Interviewer: A glutamate sits on a helix of our target, a NIPSNAP domain-containing protein, facing an antibody Fv.

The target sequence is: MITCFIRYEIDPFKKDAFAEYARAWGQVIPRNGVDLIGYFAPHEGSATTAYGVYNIESLAAYEAYRTRLAADPLGQANFDFARRERLFVKEDRVFLKNVSLPHGPKVAP

The starting Fv is: VH: QVQLVESGGGVVQPGRSLRLSCAASGFNFSWMSMHWVRQAPGKGLEWVAVIFDDGRTKYSVDSVKGRFTISRDNSKNTLFLQMNSLRAEDTAVYYCAKVNLGYEAPNALAVWGQGTTVTVSS VL: QSVLTQPPSVSAAPGQKVTISCSGSSSNLEKAEFSWYQQLPGTAPKLLIYDNSKRPSGIPDRFSGSKSGTSTTLGITGLQTGDEADYYCGTYDDDTNHRVFGGGTKLTVL

Structure prediction before any mutation:
Amino acid sequence: MITCFIRYEIDPFKKDAFAEYARAWGQVIPRNGVDLIGYFAPHEGSATTAYGVYNIESLAAYEAYRTRLAADPLGQANFDFARRERLFVKEDRVFLKNVSLPHGPKVAP
Amino acid sequence: QVQLVESGGGVVQPGRSLRLSCAASGFNFSWMSMHWVRQAPGKGLEWVAVIFDDGRTKYSVDSVKGRFTISRDNSKNTLFLQMNSLRAEDTAVYYCAKVNLGYEAPNALAVWGQGTTVTVSS
Amino acid sequence: QSVLTQPPSVSAAPGQKVTISCSGSSSNLEKAEFSWYQQLPGTAPKLLIYDNSKRPSGIPDRFSGSKSGTSTTLGITGLQTGDEADYYCGTYDDDTNHRVFGGGTKLTVL
């Protein structure tokens, strides 16, 4: 299991549009088989730094997830919304391991 | 119609370079990771490299590390393999490949090009 | 070099059943998801089996796959002369983020 952290620098005048983008992912990402931890908007400190965070089994599972997402009309619409609105100045993605948990959040029955 | 078409193969001497291209059509190329797989004459398949949608996340088989660079141009729907310091053992048919579109075959290379031949010979 | 070992060849008569084995040598393959590929002479590989036992659309049900531990088996029933090909198993190695293939098995239909 690995965790994807997407760090966004959002347009400071488009925080409401970012919230709309994030709510759409809140529905679309889990239905495509990914454990969405959440989307996080600026609250205190940086006015423009936001995060999307989710768990996935592997980079191979990430490839498969991208395939499902590309075939999901609502996923594609949300990607086009972000592009049309010019929501992001910068986007960085990293895949990290959670080293504070022994074997991930759940064990098979 | 999903298509992958490789080009740029040829005959070169050891130590020289080639750049392979893979033209992609019929799918949202910028969303997908892309792979190179090669097959030496009379031999089996060998996975060579992957590049993810971000164009930065990359992995390659150890035998080509430091010599081959996978890259992509999402504006042209094109995958590349820059092959430097070529050796005789790099002689192969080179395929580009990807995982399937949609919900089936999520961890398998379901879509393949027809290949381009690289021959490294003195 | 290859962590997946296949017999170099198998053969059977038309109409018969054949199995092709693929043995993994590493314990990290216990949870692996295996795929199988057919390569007809002079052509690119074609996916036959994914997720150990599932068939893509358009692959007839006379092709089957199964997994036992770190090993996988391709089964082919009702053999036809058009099934003469090389067959490869494949998987994803989570430790390296590499894909790996078996050495291949040549099927001859006699």
């Amino acid at each position: 299991m690995i965790t994807c952290f997407i760090r966004y620098e959002i347009d400071p005048f488009k925080k409401d549009a970012f919230a709309e983008y994030a709510r759409a992912w809140g529905q679309v990402i889990p239905r495509n088989g990914v454990d969405l931890i959440g989307y996080f908007a600026p609250h205190e400190g940086s006015a423009t730094t936001a995060y999307g965070v989710y768990n996935i089994e592997s980079l191979a599972a990430y490839e498969a997830y991208r395939t499902r997402l590309a075939a999901d009309p609502l996923g594609q619409a949300n990607f086009d919304f972000a592009r049309r609105e010019r929501l992001f100045v910068k986007e960085d993605r990293v895949f990290l391991k959670n080293v504070s948990l022994p074997h991930g959040p759940k064990v098979a029955p | 119609q999903v298509q992958l078409v490789e080009s740029g193969g040829g005959v070169v001497q050891p130590g020289r370079s080639l750049r392979l291209s893979c033209a992609a059509s019929g799918f949202n190329f910028s969303w997908m990771s892309m792979h190179w797989v090669r097959q030496a004459p009379g031999k089996g398949l060998e996975w060579v490299a992957v590049i993810f949608d971000d164009g930065r996340t990359k992995y390659s088989v150890d035998s080509v590390k430091g010599r081959f660079t996978i890259s992509r141009d999402n504006s042209k729907n094109t995958l590349f393999l820059q092959m430097n310091s070529l050796r005789a053992e790099d002689t192969a048919v080179y395929y580009c490949a990807k995982v399937n579109l949609g919900y089936e075959a999520p961890n398998a290379l379901a879509v393949w090009g027809q290949g381009t031949t690289v021959t490294v010979s003195s | 070099q290859s962590v997946l070992t296949q017999p170099p060849s198998v053969s059977a008569a038309p109409g018969q059943k054949v199995t092709i084995s693929c043995s993994g040598s590493s314990s990290n393959l216990e949870k692996a998801e295996f795929s199988w590929y057919q390569q007809l002479p002079g052509t690119a590989p074609k996916l036959l089996i994914y997720d150990n036992s599932k068939r893509p659309s358009g692959i007839p049900d006379r092709f089957s796959g199964s997994k036992s531990g770190t090993s996988t088996t391709l089964g082919i029933t009702g053999l036809q002369t058009g099934d003469e090909a090389d067959y490869y198993c494949g998987t994803y190695d989570d430790d390296t983020n590499h894909r790996v293939f078996g050495g291949g098995t040549k099927l001859t239909v006699l």

How do they meet?

Designer: That residue, Glu63, hydrogen-bonds to VH Ser33 and VH His35 and forms a salt bridge with VL Arg99. Residues without a VH or VL label are the target's, and numbering runs sequentially along each chain. All structures and binding changes here are computed predictions, not observations.

Interviewer: Is the variant with VH M32H, VH F52V and VL N97I a better binder than the start?

Designer: No, it is predicted to be poorer, so the start remains our template, the best design so far. There, VH Met32 touches Thr67, VH Phe52 lies against Leu59, Tyr62 and Glu63, and VL Asn97 meets Leu59. The variant has no reliable pose, and no single substitution can be blamed.

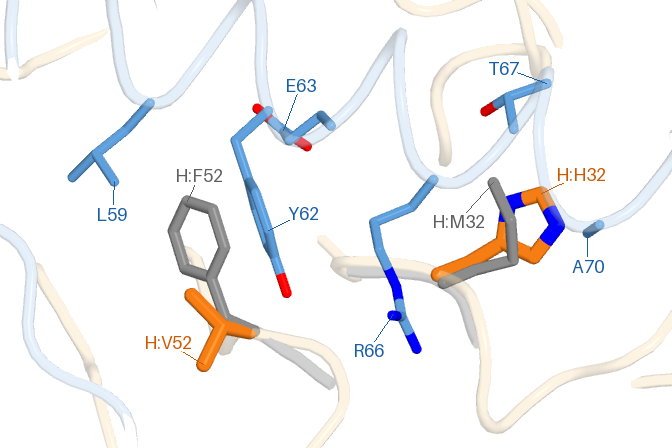
VH F52V and M32H are laid onto the template's pose, with old side chains gray, new ones orange, and target residues including Tyr62, Glu63 and Thr67 blue. Here and below, any dashes link polar atoms that lie close in one sampled model; a bond that most other predictions lack is treated as absent in the text.

Interviewer: Does VH D53E reduce the hold on the target?

Designer: No, the modelled hold becomes firmer, making this the template. Like aspartate, glutamate hydrogen-bonds to Tyr62 and pairs with Arg66 and Arg93, but the longer side chain also rests against Arg66. Backbone bonding to Thr67 is lost at VH Asn100 and gained at VH Gly102, so the benefit may extend beyond the substituted position.

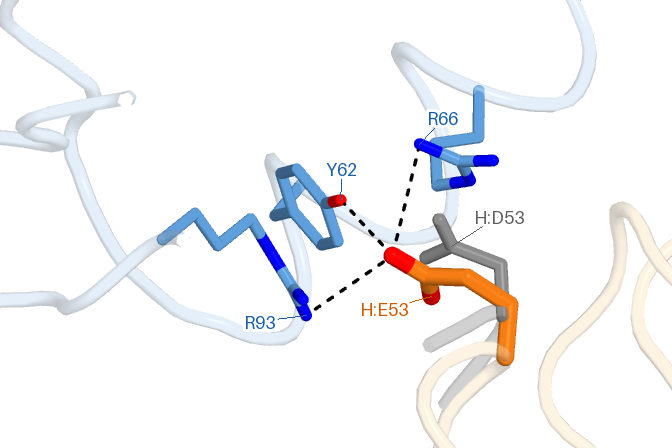
VH D53E is shown with Tyr62, Arg66 and Arg93.

Interviewer: Is VH W31F a gain-of-affinity substitution?

Designer: Yes, predicted affinity improves, and it carries forward. In CDR-H1, either ring lies against Arg66, Leu69, Ala70 and Phe79. Tryptophan's hydrogen bond to the Arg66 backbone goes, as does the salt bridge from VH Arg56 to Asp92. The contacts don't explain the gain, though the smaller ring may fit this largely nonpolar patch more easily.

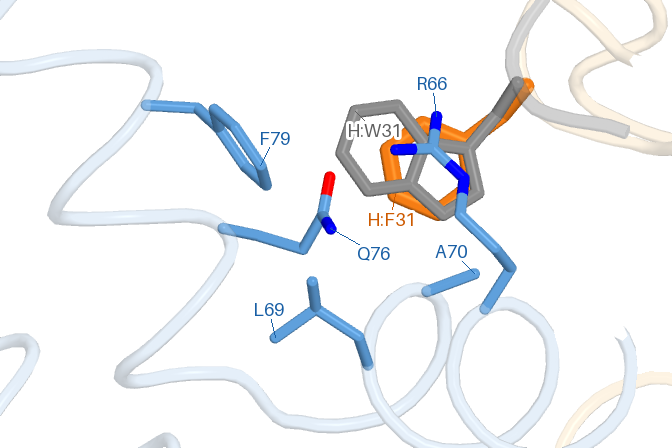
VH W31F is shown with Arg66, Leu69, Ala70 and Phe79.

Interviewer: Does binding survive VH M32I, E53D and D54S intact?

Designer: No, it is predicted to weaken greatly. VH Ile32 still touches Thr67, but VH Asp53 stops packing against Arg66, and VH Ser54 lacks the aspartate's salt bridge to Arg93. Losing that charge plausibly hurts, although its effect isn't isolated.

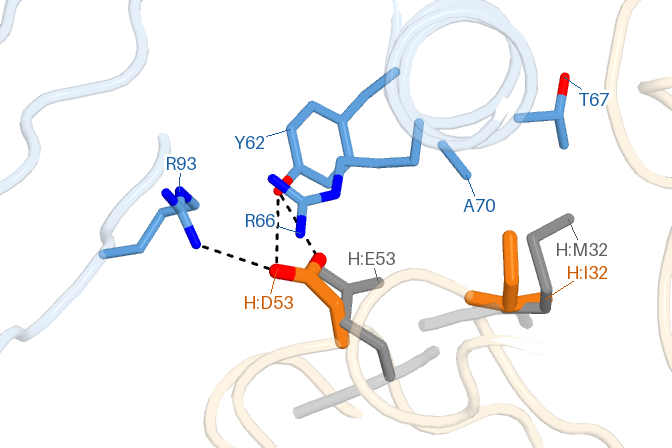
VH E53D and M32I appear with Tyr62, Arg66, Thr67 and Arg93.

Interviewer: With VH E53D alone, would the Fv lose grip?

Designer: Yes, its computed grip loosens, so the template keeps glutamate. The bond to Tyr62 and the salt bridges persist, but close contact with Tyr62 and Arg66 is lost. Glutamate's extra reach seems useful in this setting.

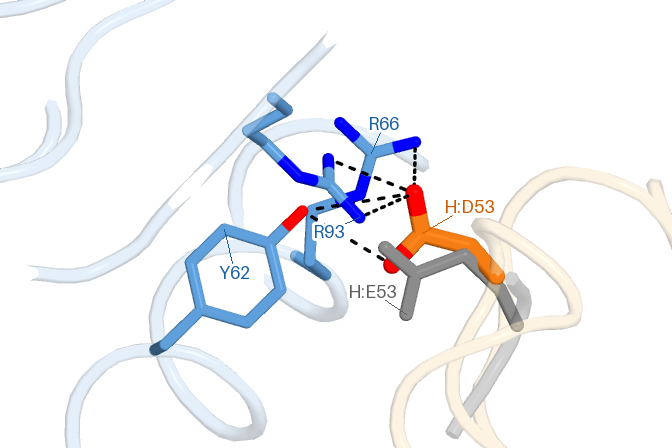
VH E53D is shown with Tyr62, Arg66 and Arg93.

Interviewer: Does VH N28P make a better binder than the template?

Designer: No, a poorer one is predicted. The asparagine has no lasting target contact, while proline reaches Ala70. However, VH Phe31 trades packing against Arg66 for Gln76, and VH Tyr103 loses its hydrogen bond to the target's Asn32. The rigid proline may shift CDR-H1 at a cost.

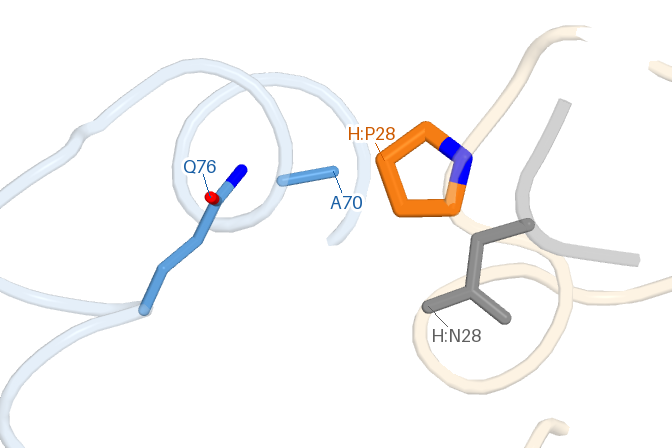
VH N28P is shown with Ala70 and Gln76.

Interviewer: Do VH M32T, R56D and L101W together reduce the hold?

Designer: Yes, the expected hold is sharply reduced. VH Thr32 loses methionine's contact with Thr67, VH Asp56 loses arginine's faint contact with Asp92 and Arg93, and VH Trp101 grazes only Thr67, where leucine also brushes Ala70. The VH Asp54 salt bridge to Arg93 breaks too. Asp92 might repel the new aspartate, but the causes can't be separated.

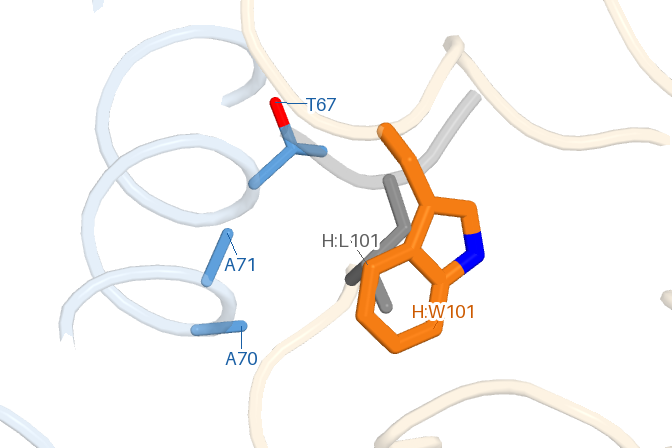
VH L101W is shown with Thr67, Ala70 and Ala71.

Interviewer: Does VH F31Y bring a gain in affinity?

Designer: No, it greatly reduces predicted affinity. The ring stays against Ala70 and Phe79 but leaves Arg66 and Leu69, and VH Asp54 loses its pairing with Arg93. Tyrosine adds only a hydroxyl, which suggests this patch has little tolerance for a polar extension at the ring's tip.

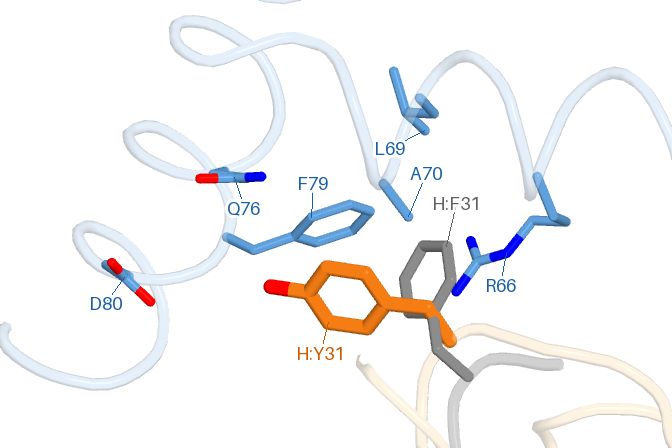
VH F31Y appears with Arg66, Leu69, Ala70, Phe79 and Asp80.

Interviewer: Does binding come through VH F31W, E53D and Y103D intact?

Designer: No, computed binding weakens. VH Trp31 keeps the same partners, VH Asp53 gives up packing against Arg66, and VH Asp103 loses tyrosine's contacts with Asn32 and Arg68. VH Gly102 also lets go of Thr67. Both reversions are disfavored in earlier comparisons, so the share due to VH Y103D is unclear.

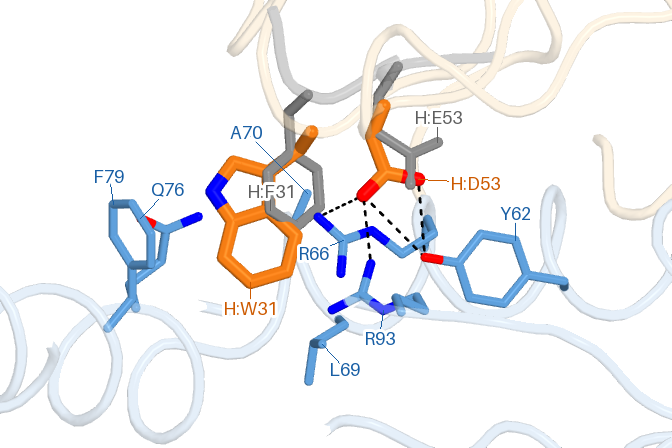
VH F31W and E53D appear with Tyr62, Arg66, Phe79 and Arg93.

Interviewer: Would a VH H35Y variant lose grip?

Designer: Yes, its grip is expected to loosen severely. Histidine hydrogen-bonds to Glu63, whereas the variant yields no trustworthy pose. The larger tyrosine probably cannot fit in the same space.

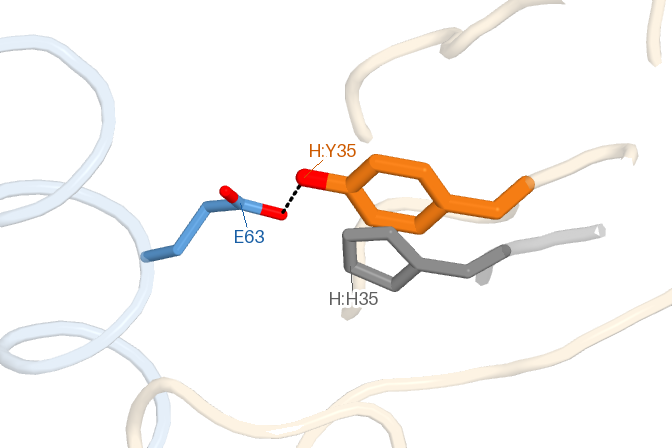
VH H35Y is shown with Glu63.

Interviewer: Is the VH G102K version a better binder?

Designer: No, it is modelled as poorer. Glycine's backbone hydrogen-bonds to Thr67, while lysine makes no stable contact, and neighboring VH Tyr103 loses Asn32 and Arg68. CDR-H3 may need glycine's small size or flexibility to approach the helix.

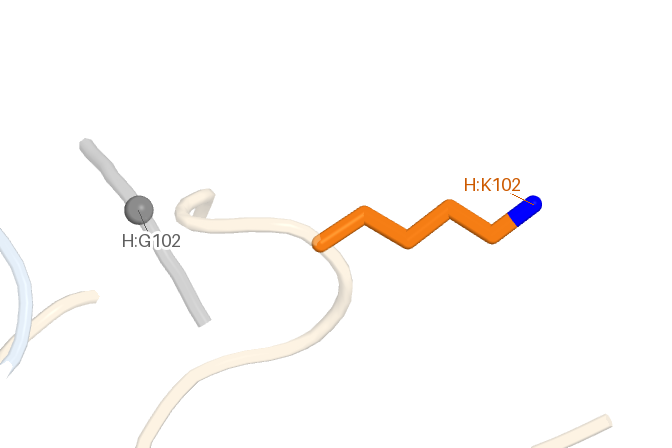
VH G102K is shown with the template laid onto the variant's pose and no target residue close enough to draw.

Interviewer: Does VH V99K reduce the hold?

Designer: Yes, the predicted hold falls steeply. Valine sits against Glu63 and Thr67, and with lysine the Fv cannot be placed with confidence. A positive charge near Glu63 looks attractive, but the long side chain probably lacks room.

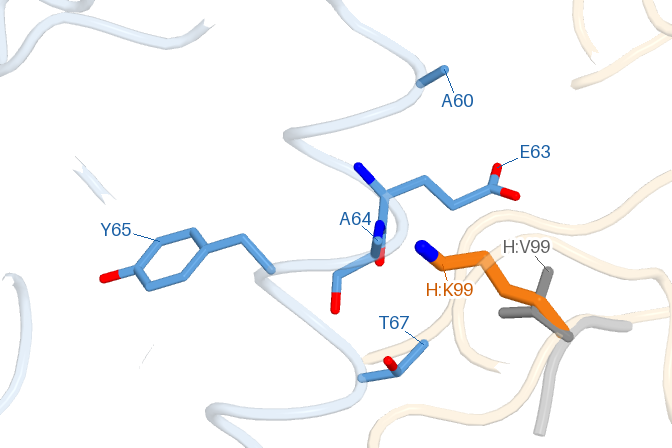
VH V99K is laid onto the template's pose beside Glu63, Ala64 and Thr67.

Interviewer: Do VH N28P, E53D and N100G together raise affinity?

Designer: Yes, computed affinity improves, and this variant becomes the template. VH Pro28 and VH Met32 now meet Ala70, and VH Asp53 keeps glutamate's contacts, including the packing against Arg66. VH Gly100 only grazes Thr67, as asparagine does. Since the first two substitutions each hurt alone, glycine may let the loops settle differently, but it is never tested separately, so the credit belongs to the combination.

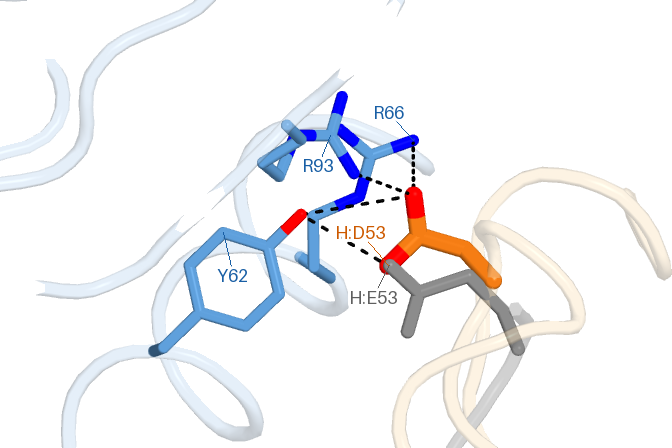
VH E53D appears with Tyr62, Arg66 and Arg93.

Interviewer: Does binding survive VL R99S intact?

Designer: No, modelled binding weakens drastically. Serine is too short and lacks the charge to replace this CDR-L3 arginine's salt bridge with Glu63. That is the likely cause, although no dependable pose emerges.

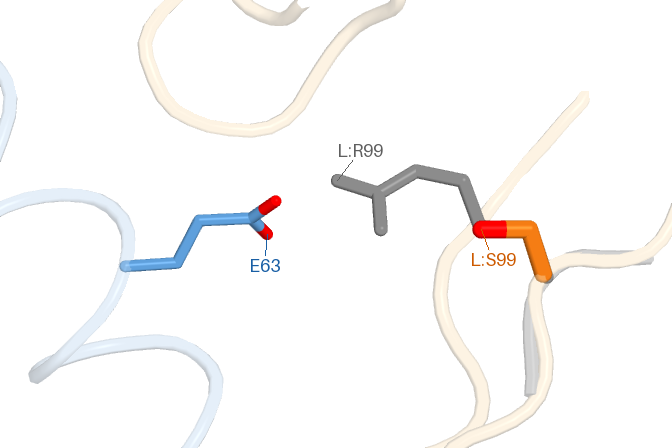
VL R99S is laid onto the template's pose beside Glu63.

Interviewer: Would VH V50R loosen the grip?

Designer: Yes, the predicted grip loosens. Valine just brushes Glu63, and arginine only skims Glu63 and Leu59, forming no salt bridge. VH Phe52 exchanges Glu63 for Leu59, suggesting that the added bulk disturbs its neighbors.

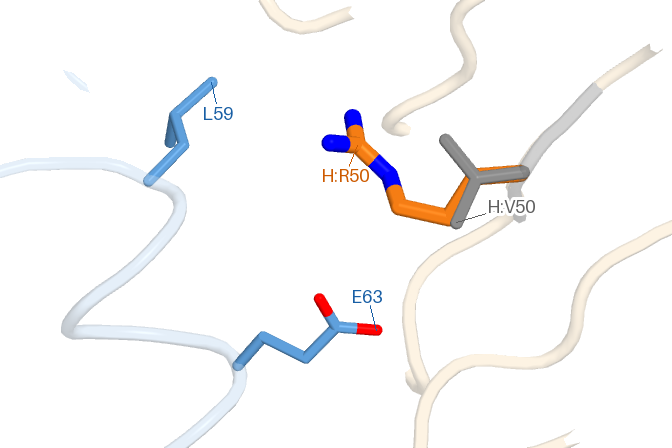
VH V50R is shown with Leu59 and Glu63.

Interviewer: Is the VL R99W variant a better binder than the template?

Designer: No, it is predicted to be far poorer. Tryptophan gives up the Glu63 salt bridge and finds no lasting contact, while VH Met32 loses Ala70 and VH Arg56 loses Asp92. With both small and large neutral replacements faring badly, arginine's charge and reach appear to matter.

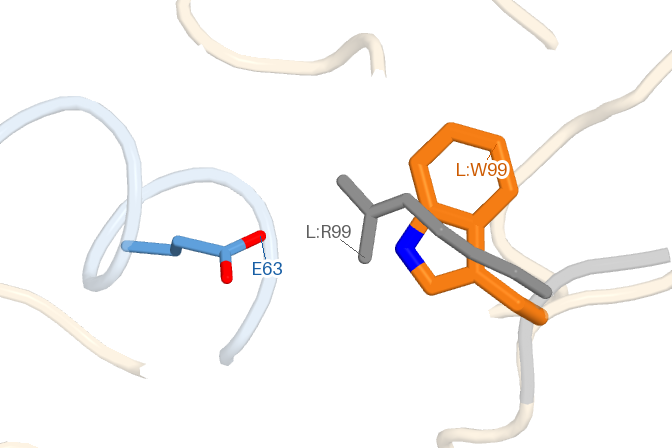
VL R99W is shown with Glu63.

Interviewer: Which design is best overall?

Designer: The one carrying VH N28P, W31F and N100G, with VH Asp53 as in the start. It is predicted to bind far better than the starting Fv, with a confidently modelled interface.

Its sequence is: VH: QVQLVESGGGVVQPGRSLRLSCAASGFPFSFMSMHWVRQAPGKGLEWVAVIFDDGRTKYSVDSVKGRFTISRDNSKNTLFLQMNSLRAEDTAVYYCAKVGLGYEAPNALAVWGQGTTVTVSS VL: QSVLTQPPSVSAAPGQKVTISCSGSSSNLEKAEFSWYQQLPGTAPKLLIYDNSKRPSGIPDRFSGSKSGTSTTLGITGLQTGDEADYYCGTYDDDTNHRVFGGGTKLTVL

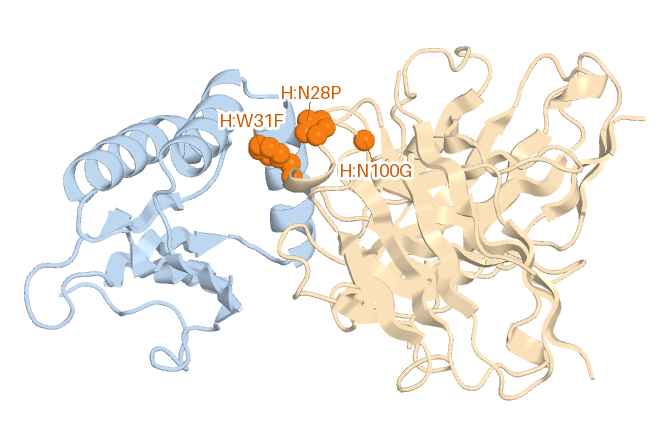
The whole final complex shows the target pale blue, the binder pale orange, and side chains differing from the start as orange spheres.

Interviewer: What does this target want from a binder?

Designer: The predictions favor surrounding Glu63 with a positive VL Arg99, hydrogen-bonding VH Ser33 and VH His35, and compact valines at VH 50 and 99. Along the helix, they favor phenylalanine at VH 31 against Leu69, Ala70 and Phe79, and glycine at VH 102 for backbone bonding to Thr67. An acid at VH 53 pairs with Arg66 and Arg93: glutamate wins the direct comparisons, while aspartate serves alongside VH Pro28 and VH Gly100. They disfavor crowding Glu63, even with positive side chains, removing its arginine partner, adding a hydroxyl to VH Phe31, and putting lysine at VH 102.